# Designing a nanobody against a Bacteroides DUF4469 domain

The site on this DUF4469 domain-containing protein from Bacteroides poses a problem of mixed chemistry. Its strands and loops place nonpolar side chains among glutamines, serines, threonines and charged groups. A binder has to cover the greasy parts without leaving buried polar atoms short of partners.

Target sequence: MKWIKTESLLMEGLIVPSITGVCDLQSGLTDGTITPCAQLLVSGKHLDMVGLGSIRLCLVSATECQHVIEIAEVYRHTVTQVIVSIPVLEAGEYFPAVEVLREGKESAVYMLPVSWVVKT

Starting nanobody (VHH): QVQLVESGGGLVQAGGSLRLSCAASGFTSSNRLYWWYRQAPGKEREWVAAIFARNGRTWYADSVKGRFTISRDNAKNTVYLQMNSLKPEDTAVYYCNVIDIGRSGSLSDYWGQGTQVTVSA

Backbone model:
């Protein structure tokens, strides 16, 4: 079972990835609407931390908050932009999050203060 | 054959302007993400601006916001970088990069040869 934290990553002394925008590369939408199985261009800060060592990008479903959805494929170009492939998703609201992997401990998941929507 | 041809580089005085072009050919998909990158001597390559050809959405590095404008002409498969208020620290080789998004969701990465921009004090 993964711990989903409501506290900021700053409470752990880590450099905090942040998200300022998303572009769905299948639909072209930039309003936070995402398409299952699409590529997304995610904009923000400290995004080069994603996919390195102990920090991974993931999604948390708003309706099933115990469900952490890992993003398996990450393409990086800059510290401020990353391209990811998202999996099959049901309609609903999702929170991008970072999973912090810890040696010898269960991982912790920290939700970022943005919301993405898969429409029906 | 995929080809990316940059043009428009040169020598300019500080405060001046240049317009770079990236002409793309040989792509079978219209779903392309264009990037301008630059690399100064002894430094790592850094991104400058991006445009998604499908919807025209643009992104800029903080260091160029308000001075540089990326634009596209989809009919010509060409992307432009208008660089205004140039500074000596903008001196670099500027590269066009395309990420081509295939029908299966695969990503293919293509680079041009670069065009030199030199800004004298």

Residues are numbered sequentially along each chain, with no antibody numbering scheme. All structures and effects on binding described here were computed, not measured in a laboratory.

## 1. D100L

The binder's Asp100, in CDR3, had no stable contact with the target. Replacing it with leucine was predicted to boost binding, and D100L was carried forward.

Leu100 made no stable contact either. Elsewhere, the binder's Trp35 gained packing against target Arg76, while Trp47 lost its hydrogen bond to target Thr80 and Arg57 eased away from target Thr30. The benefit may have come indirectly, through the shape or charge of CDR3.

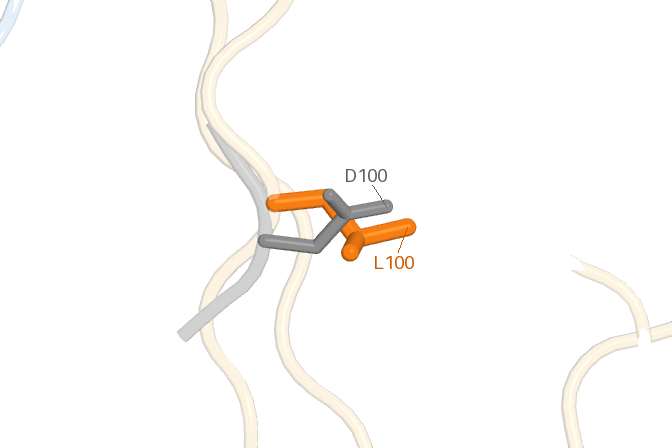
D100L, with the old side chain in gray and the new in orange; target residues, blue in these close-ups, are too distant to appear here. Dashes in these pictures mark polar contacts in a single prediction; the discussion ignores those that don't recur across predictions.

## 2. A53I

Isoleucine replaced Ala53, a CDR2 residue of the binder with no lasting target contact. The larger side chain was predicted to diminish binding, and alanine stayed.

Ile53 also failed to engage the target. The binder's Trp47 recovered its hydrogen bond to target Thr80, but Trp59 lost its packing on target Gln81. A branched residue may have disturbed CDR2, though the contacts gave no clear explanation.

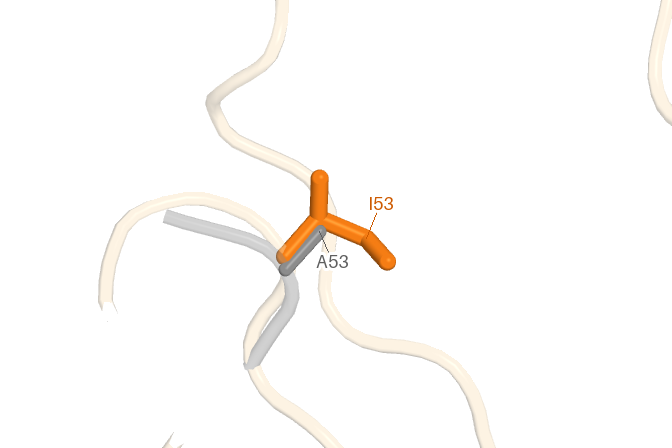
A53I, with no target residue near enough to draw.

## 3. R57P

In CDR2, the binder's Arg57 only grazed target Thr30. With proline there, predicted binding was essentially unchanged, and the mutation was not kept.

Pro57 packed against Thr30, and the binder's Phe52 and Asn55 settled against target Gly28, but Trp59 lost its hydrogen bond to target Ser43. Gains and loss may have cancelled, and the positive charge appeared dispensable.

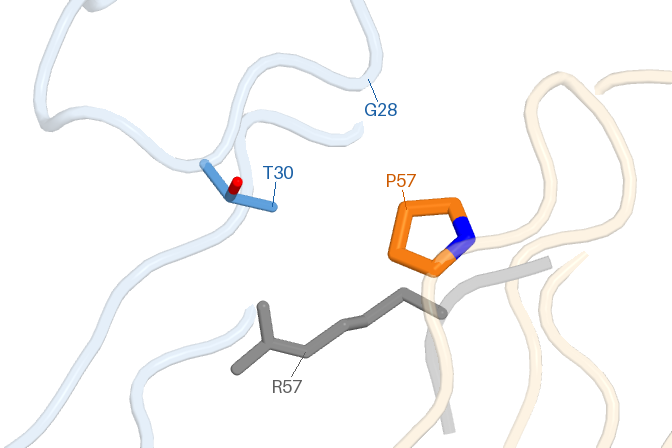
R57P beside target Gly28 and Thr30.

## 4. D109W

The binder's Asp109, in CDR3, formed a salt bridge with target Arg76. Tryptophan in its place was predicted to diminish binding sharply and was rejected.

The variant could not be placed on the target with confidence. An indole can stack against arginine but cannot balance its charge, so the lost ion pair, the added bulk or both were probably responsible.

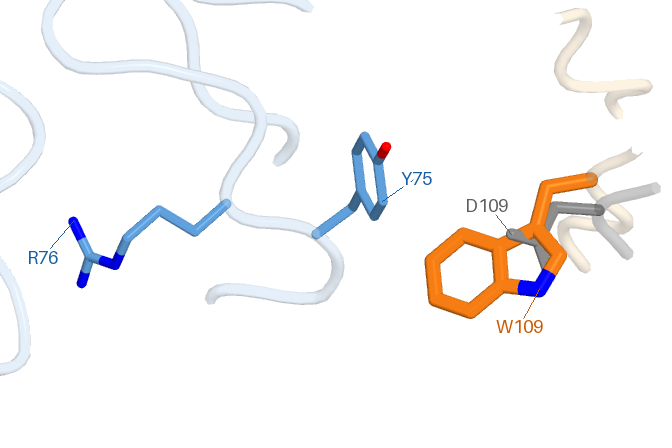
D109W near target Tyr75 and Arg76.

## 5. W35H

Histidine was tried in place of the binder's Trp35, a CDR1 residue lying against target Leu41, Arg76 and Gln81. A large drop in binding was predicted, so tryptophan remained.

No reliable binding mode emerged. Histidine is smaller and more polar, and it probably could not span these side chains as the broad indole ring had.

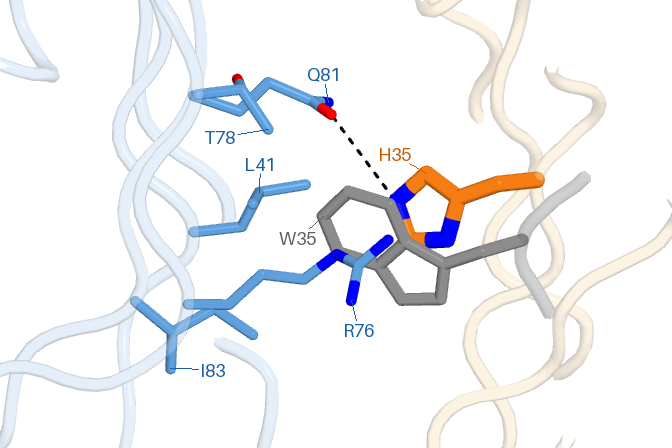
W35H with target Leu41, Arg76, Thr78, Gln81 and Ile83.

## 6. F52M

The ring of the binder's Phe52, in CDR2, rested on target Cys23 and Leu25. Methionine was predicted to diminish binding and was not adopted.

Met52 kept Leu25 and reached target Gly28, but lost Cys23. The binder's Arg57 gained packing on target Thr30, and the Gly102 backbone hydrogen-bonded to target Gln26. However, the binder's Leu33, Trp35 and Trp59 lost contacts with target Leu41, Arg76 and Ser43, respectively. A flexible chain apparently seated the interface less well than a flat ring.

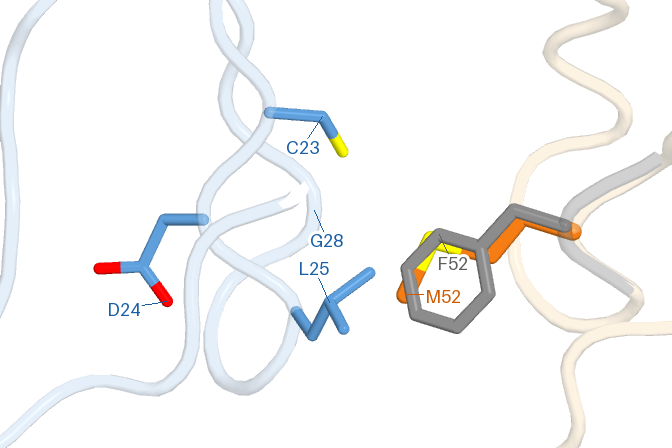
F52M with target Cys23, Asp24, Leu25 and Gly28.

## 7. R54S

The binder's Arg54, in CDR2, hydrogen-bonded to the backbone of target Gln26 and lay against Ser27. Shortening it to serine was predicted to diminish binding greatly, and the change was dropped.

Ser54 had no persistent target contact. Farther away, the binder's Trp35 and Tyr37 traded target Arg76 for His77, and Trp59 left target Gln81. This suggested that the whole binder had shifted, perhaps because a small polar residue gave too little cover to the target loop.

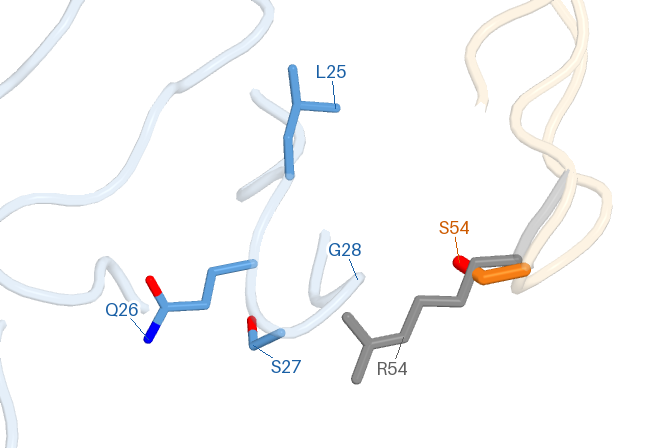
R54S alongside target Leu25, Gln26, Ser27 and Gly28.

## 8. F52A

This mutation cut the binder's Phe52, which covered target Cys23 and Leu25, back to alanine. It was predicted to diminish binding severely, so Phe52 was retained.

The modelled complex had no dependable arrangement. A methyl group probably left a gap over the nonpolar patch that methionine had at least partly filled.

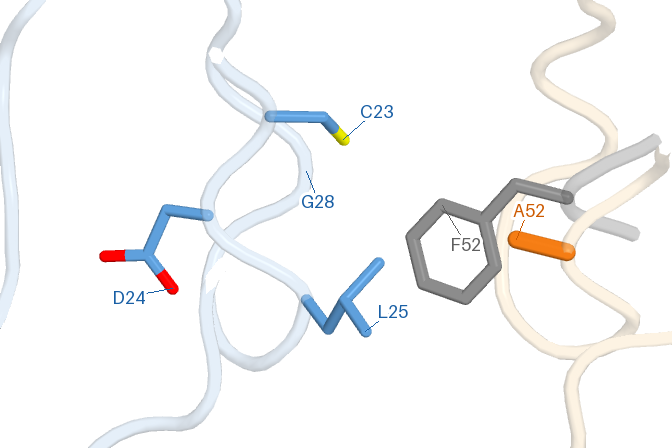
F52A near target Cys23, Asp24, Leu25 and Gly28.

## 9. W59R

The binder's Trp59, in CDR2, packed against target Cys23, Leu41 and Gln81 and hydrogen-bonded to Ser43. Arginine there was predicted to diminish binding substantially and was set aside.

Its position on the target was uncertain. Arginine can donate hydrogen bonds, but it lacks the wide nonpolar face of tryptophan, and burying its charge beside Leu41 would probably be costly.

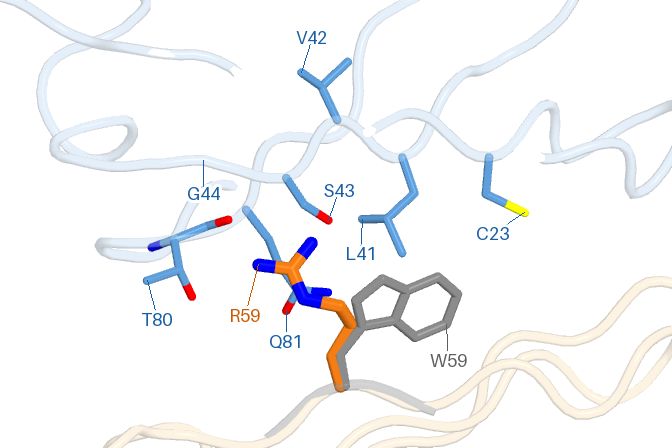
W59R laid onto the earlier design's pose, with target Cys23, Leu41, Ser43 and Gln81 among the residues drawn.

## 10. F52V

Valine took the place of the binder's Phe52 over target Cys23 and Leu25. Predicted binding fell steeply, and the best design so far kept phenylalanine.

No trustworthy complex resulted. Valine is hydrophobic but short, and it likely lacked the reach to cover the patch.

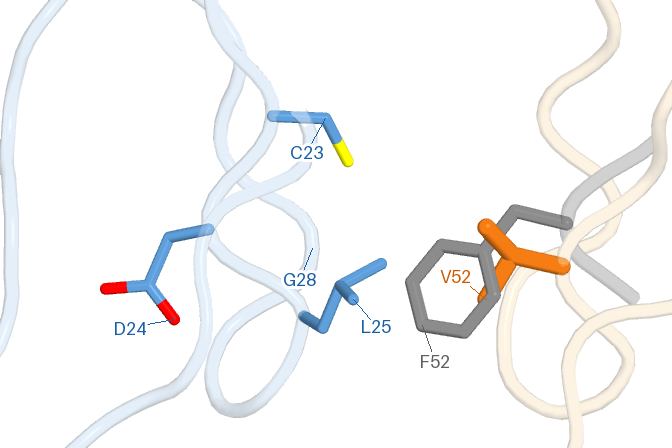
F52V with target Cys23, Asp24, Leu25 and Gly28.

## 11. L33G

The binder's Leu33, in CDR1, packed against target Leu41. Removing its side chain was predicted to diminish binding markedly, so leucine stayed.

The glycine variant found no convincing fit. It gave up a leucine-to-leucine contact, and the extra backbone freedom may also have loosened CDR1.

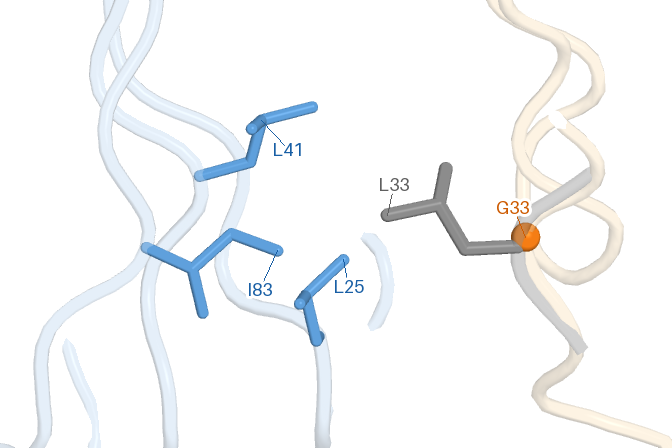
L33G laid onto the earlier design's pose, near target Leu25, Leu41 and Ile83.

## 12. W59L

Leucine replaced the binder's Trp59, which touched target Cys23, Leu41 and Gln81 and hydrogen-bonded to Ser43. The predicted loss of binding was large, and the mutation was discarded.

Its binding mode remained unresolved. Leucine offered a smaller nonpolar surface and no side-chain donor. Together with W59R, this suggested that the position needed tryptophan's combination of a broad ring and an NH group.

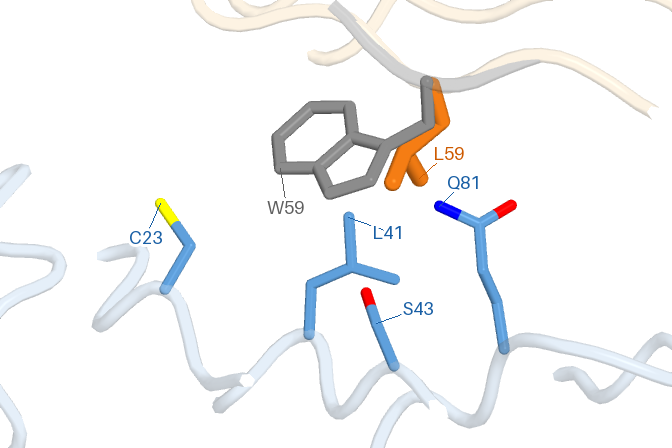
W59L laid onto the earlier design's pose, with target Cys23, Leu41, Ser43 and Gln81.

## 13. L33R

The binder's Leu33, the partner of target Leu41, was changed to arginine. This was predicted to diminish binding heavily and was not carried forward.

No confident placement was obtained. A long, charged side chain probably suited the hydrophobic surroundings poorly. With glycine also disfavored, the position seemed to want a medium-sized nonpolar residue.

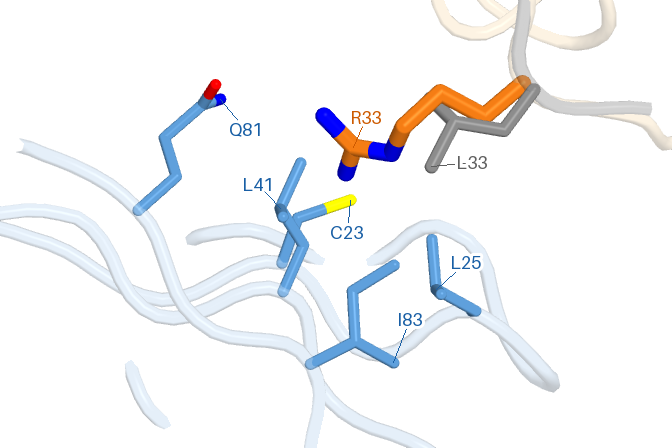
L33R laid onto the earlier design's pose, with target Cys23, Leu25, Leu41, Gln81 and Ile83.

## 14. R54L/R57I/I99L/R103K

Four binder residues changed together. In CDR2, Arg54 had engaged target Gln26 and Ser27, and Arg57 had brushed target Thr30. In CDR3, Ile99 had packed on target Arg76, while Arg103 had no regular contact. The combination was predicted to boost binding and became the best design so far.

The new side chains touched the target only lightly: Leu54 at Gln26, Ser27 and Gly28, Ile57 at Thr30, Leu99 at Arg76 and Ile83, and Lys103 at Gln26. The binder's Gly102 gained a backbone hydrogen bond to target Gln26, while Trp35 left target Leu41 and Trp59 left target Gln81.

No single mutation could be credited. Arg54's hydrogen bond was evidently dispensable in this combination, so serine's earlier cost may have reflected its small size.

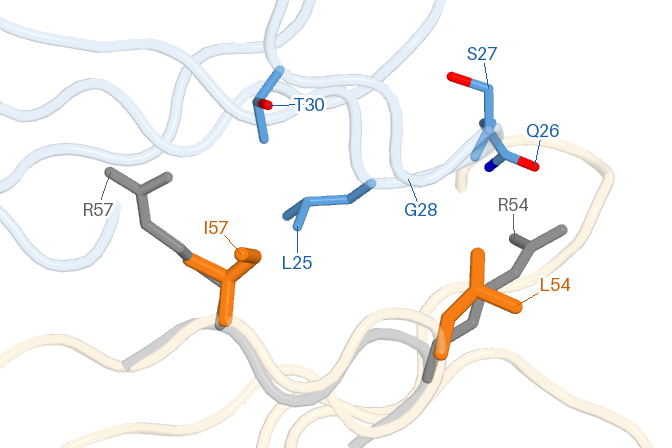
R54L/R57I beside target Leu25, Gln26, Ser27, Gly28 and Thr30.

## 15. F52I

Isoleucine was substituted for the binder's Phe52, still resting on target Cys23 and Leu25. The change was predicted to diminish binding strongly and was rejected.

The variant had no reliable orientation on the target. Like valine, isoleucine branches close to the backbone, and it probably could not reproduce the ring's reach and flat face.

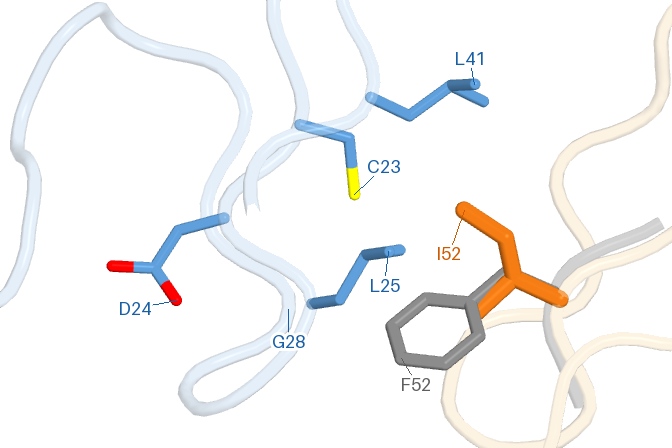
F52I with target Cys23, Asp24, Leu25, Gly28 and Leu41.

## 16. G102S

The binder's Gly102, in CDR3, hydrogen-bonded through its backbone to target Gln26. Serine there was predicted to boost binding and was kept.

Ser102 preserved that bond and added no new contact. It may have steadied the loop by restricting backbone motion, but the contacts did not explain the gain.

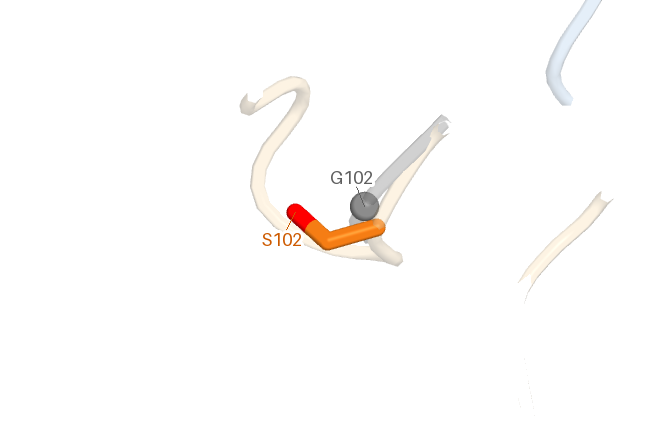
G102S, with no target residue close enough to be shown.

## The resulting design

The best design overall carried R54L/R57I/I99L/D100L/G102S/R103K. It was predicted to bind far better than the starting nanobody, with moderate confidence in the modelled interface.

Final sequence: QVQLVESGGGLVQAGGSLRLSCAASGFTSSNRLYWWYRQAPGKEREWVAAIFALNGITWYADSVKGRFTISRDNAKNTVYLQMNSLKPEDTAVYYCNVLLISKSGSLSDYWGQGTQVTVSA

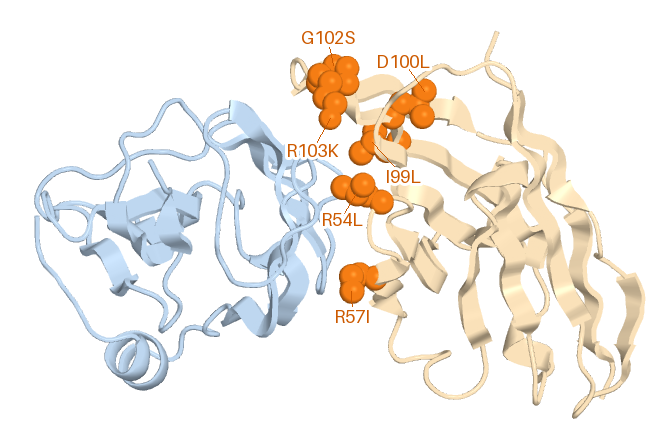
The whole final complex, with the target in pale blue, the binder in pale orange and side chains that differ from the start as orange spheres.

## What this target wants from a binder

The predictions favored broad aromatic side chains across the site. In the final model, the binder's Phe52 covered target Cys23, Leu25 and Gly28, Trp59 packed on target Cys23 and Leu41 while hydrogen-bonding to Ser43, and Trp35 lay against target Arg76 and Ile83. The binder's Leu33, now against target Leu25, supplied a compact nonpolar contact.

Polar partners were favored around target Arg76, which formed a salt bridge with the binder's Asp109 and hydrogen bonds with Tyr37 and Asn97. The binder's Asn31 and Asn55 and the backbone of Ser102 hydrogen-bonded to the target loop from Leu25 to Gly28, though the asparagines were never varied.

The predictions argued against shrinking the aromatics, putting arginine at binder positions 33 or 59, glycine at 33, serine at 54 or isoleucine at 53, and trading Asp109 for a bulky neutral residue. They favored keeping those anchors and tuning lightly engaged positions, such as binder residues 57, 100 and 102.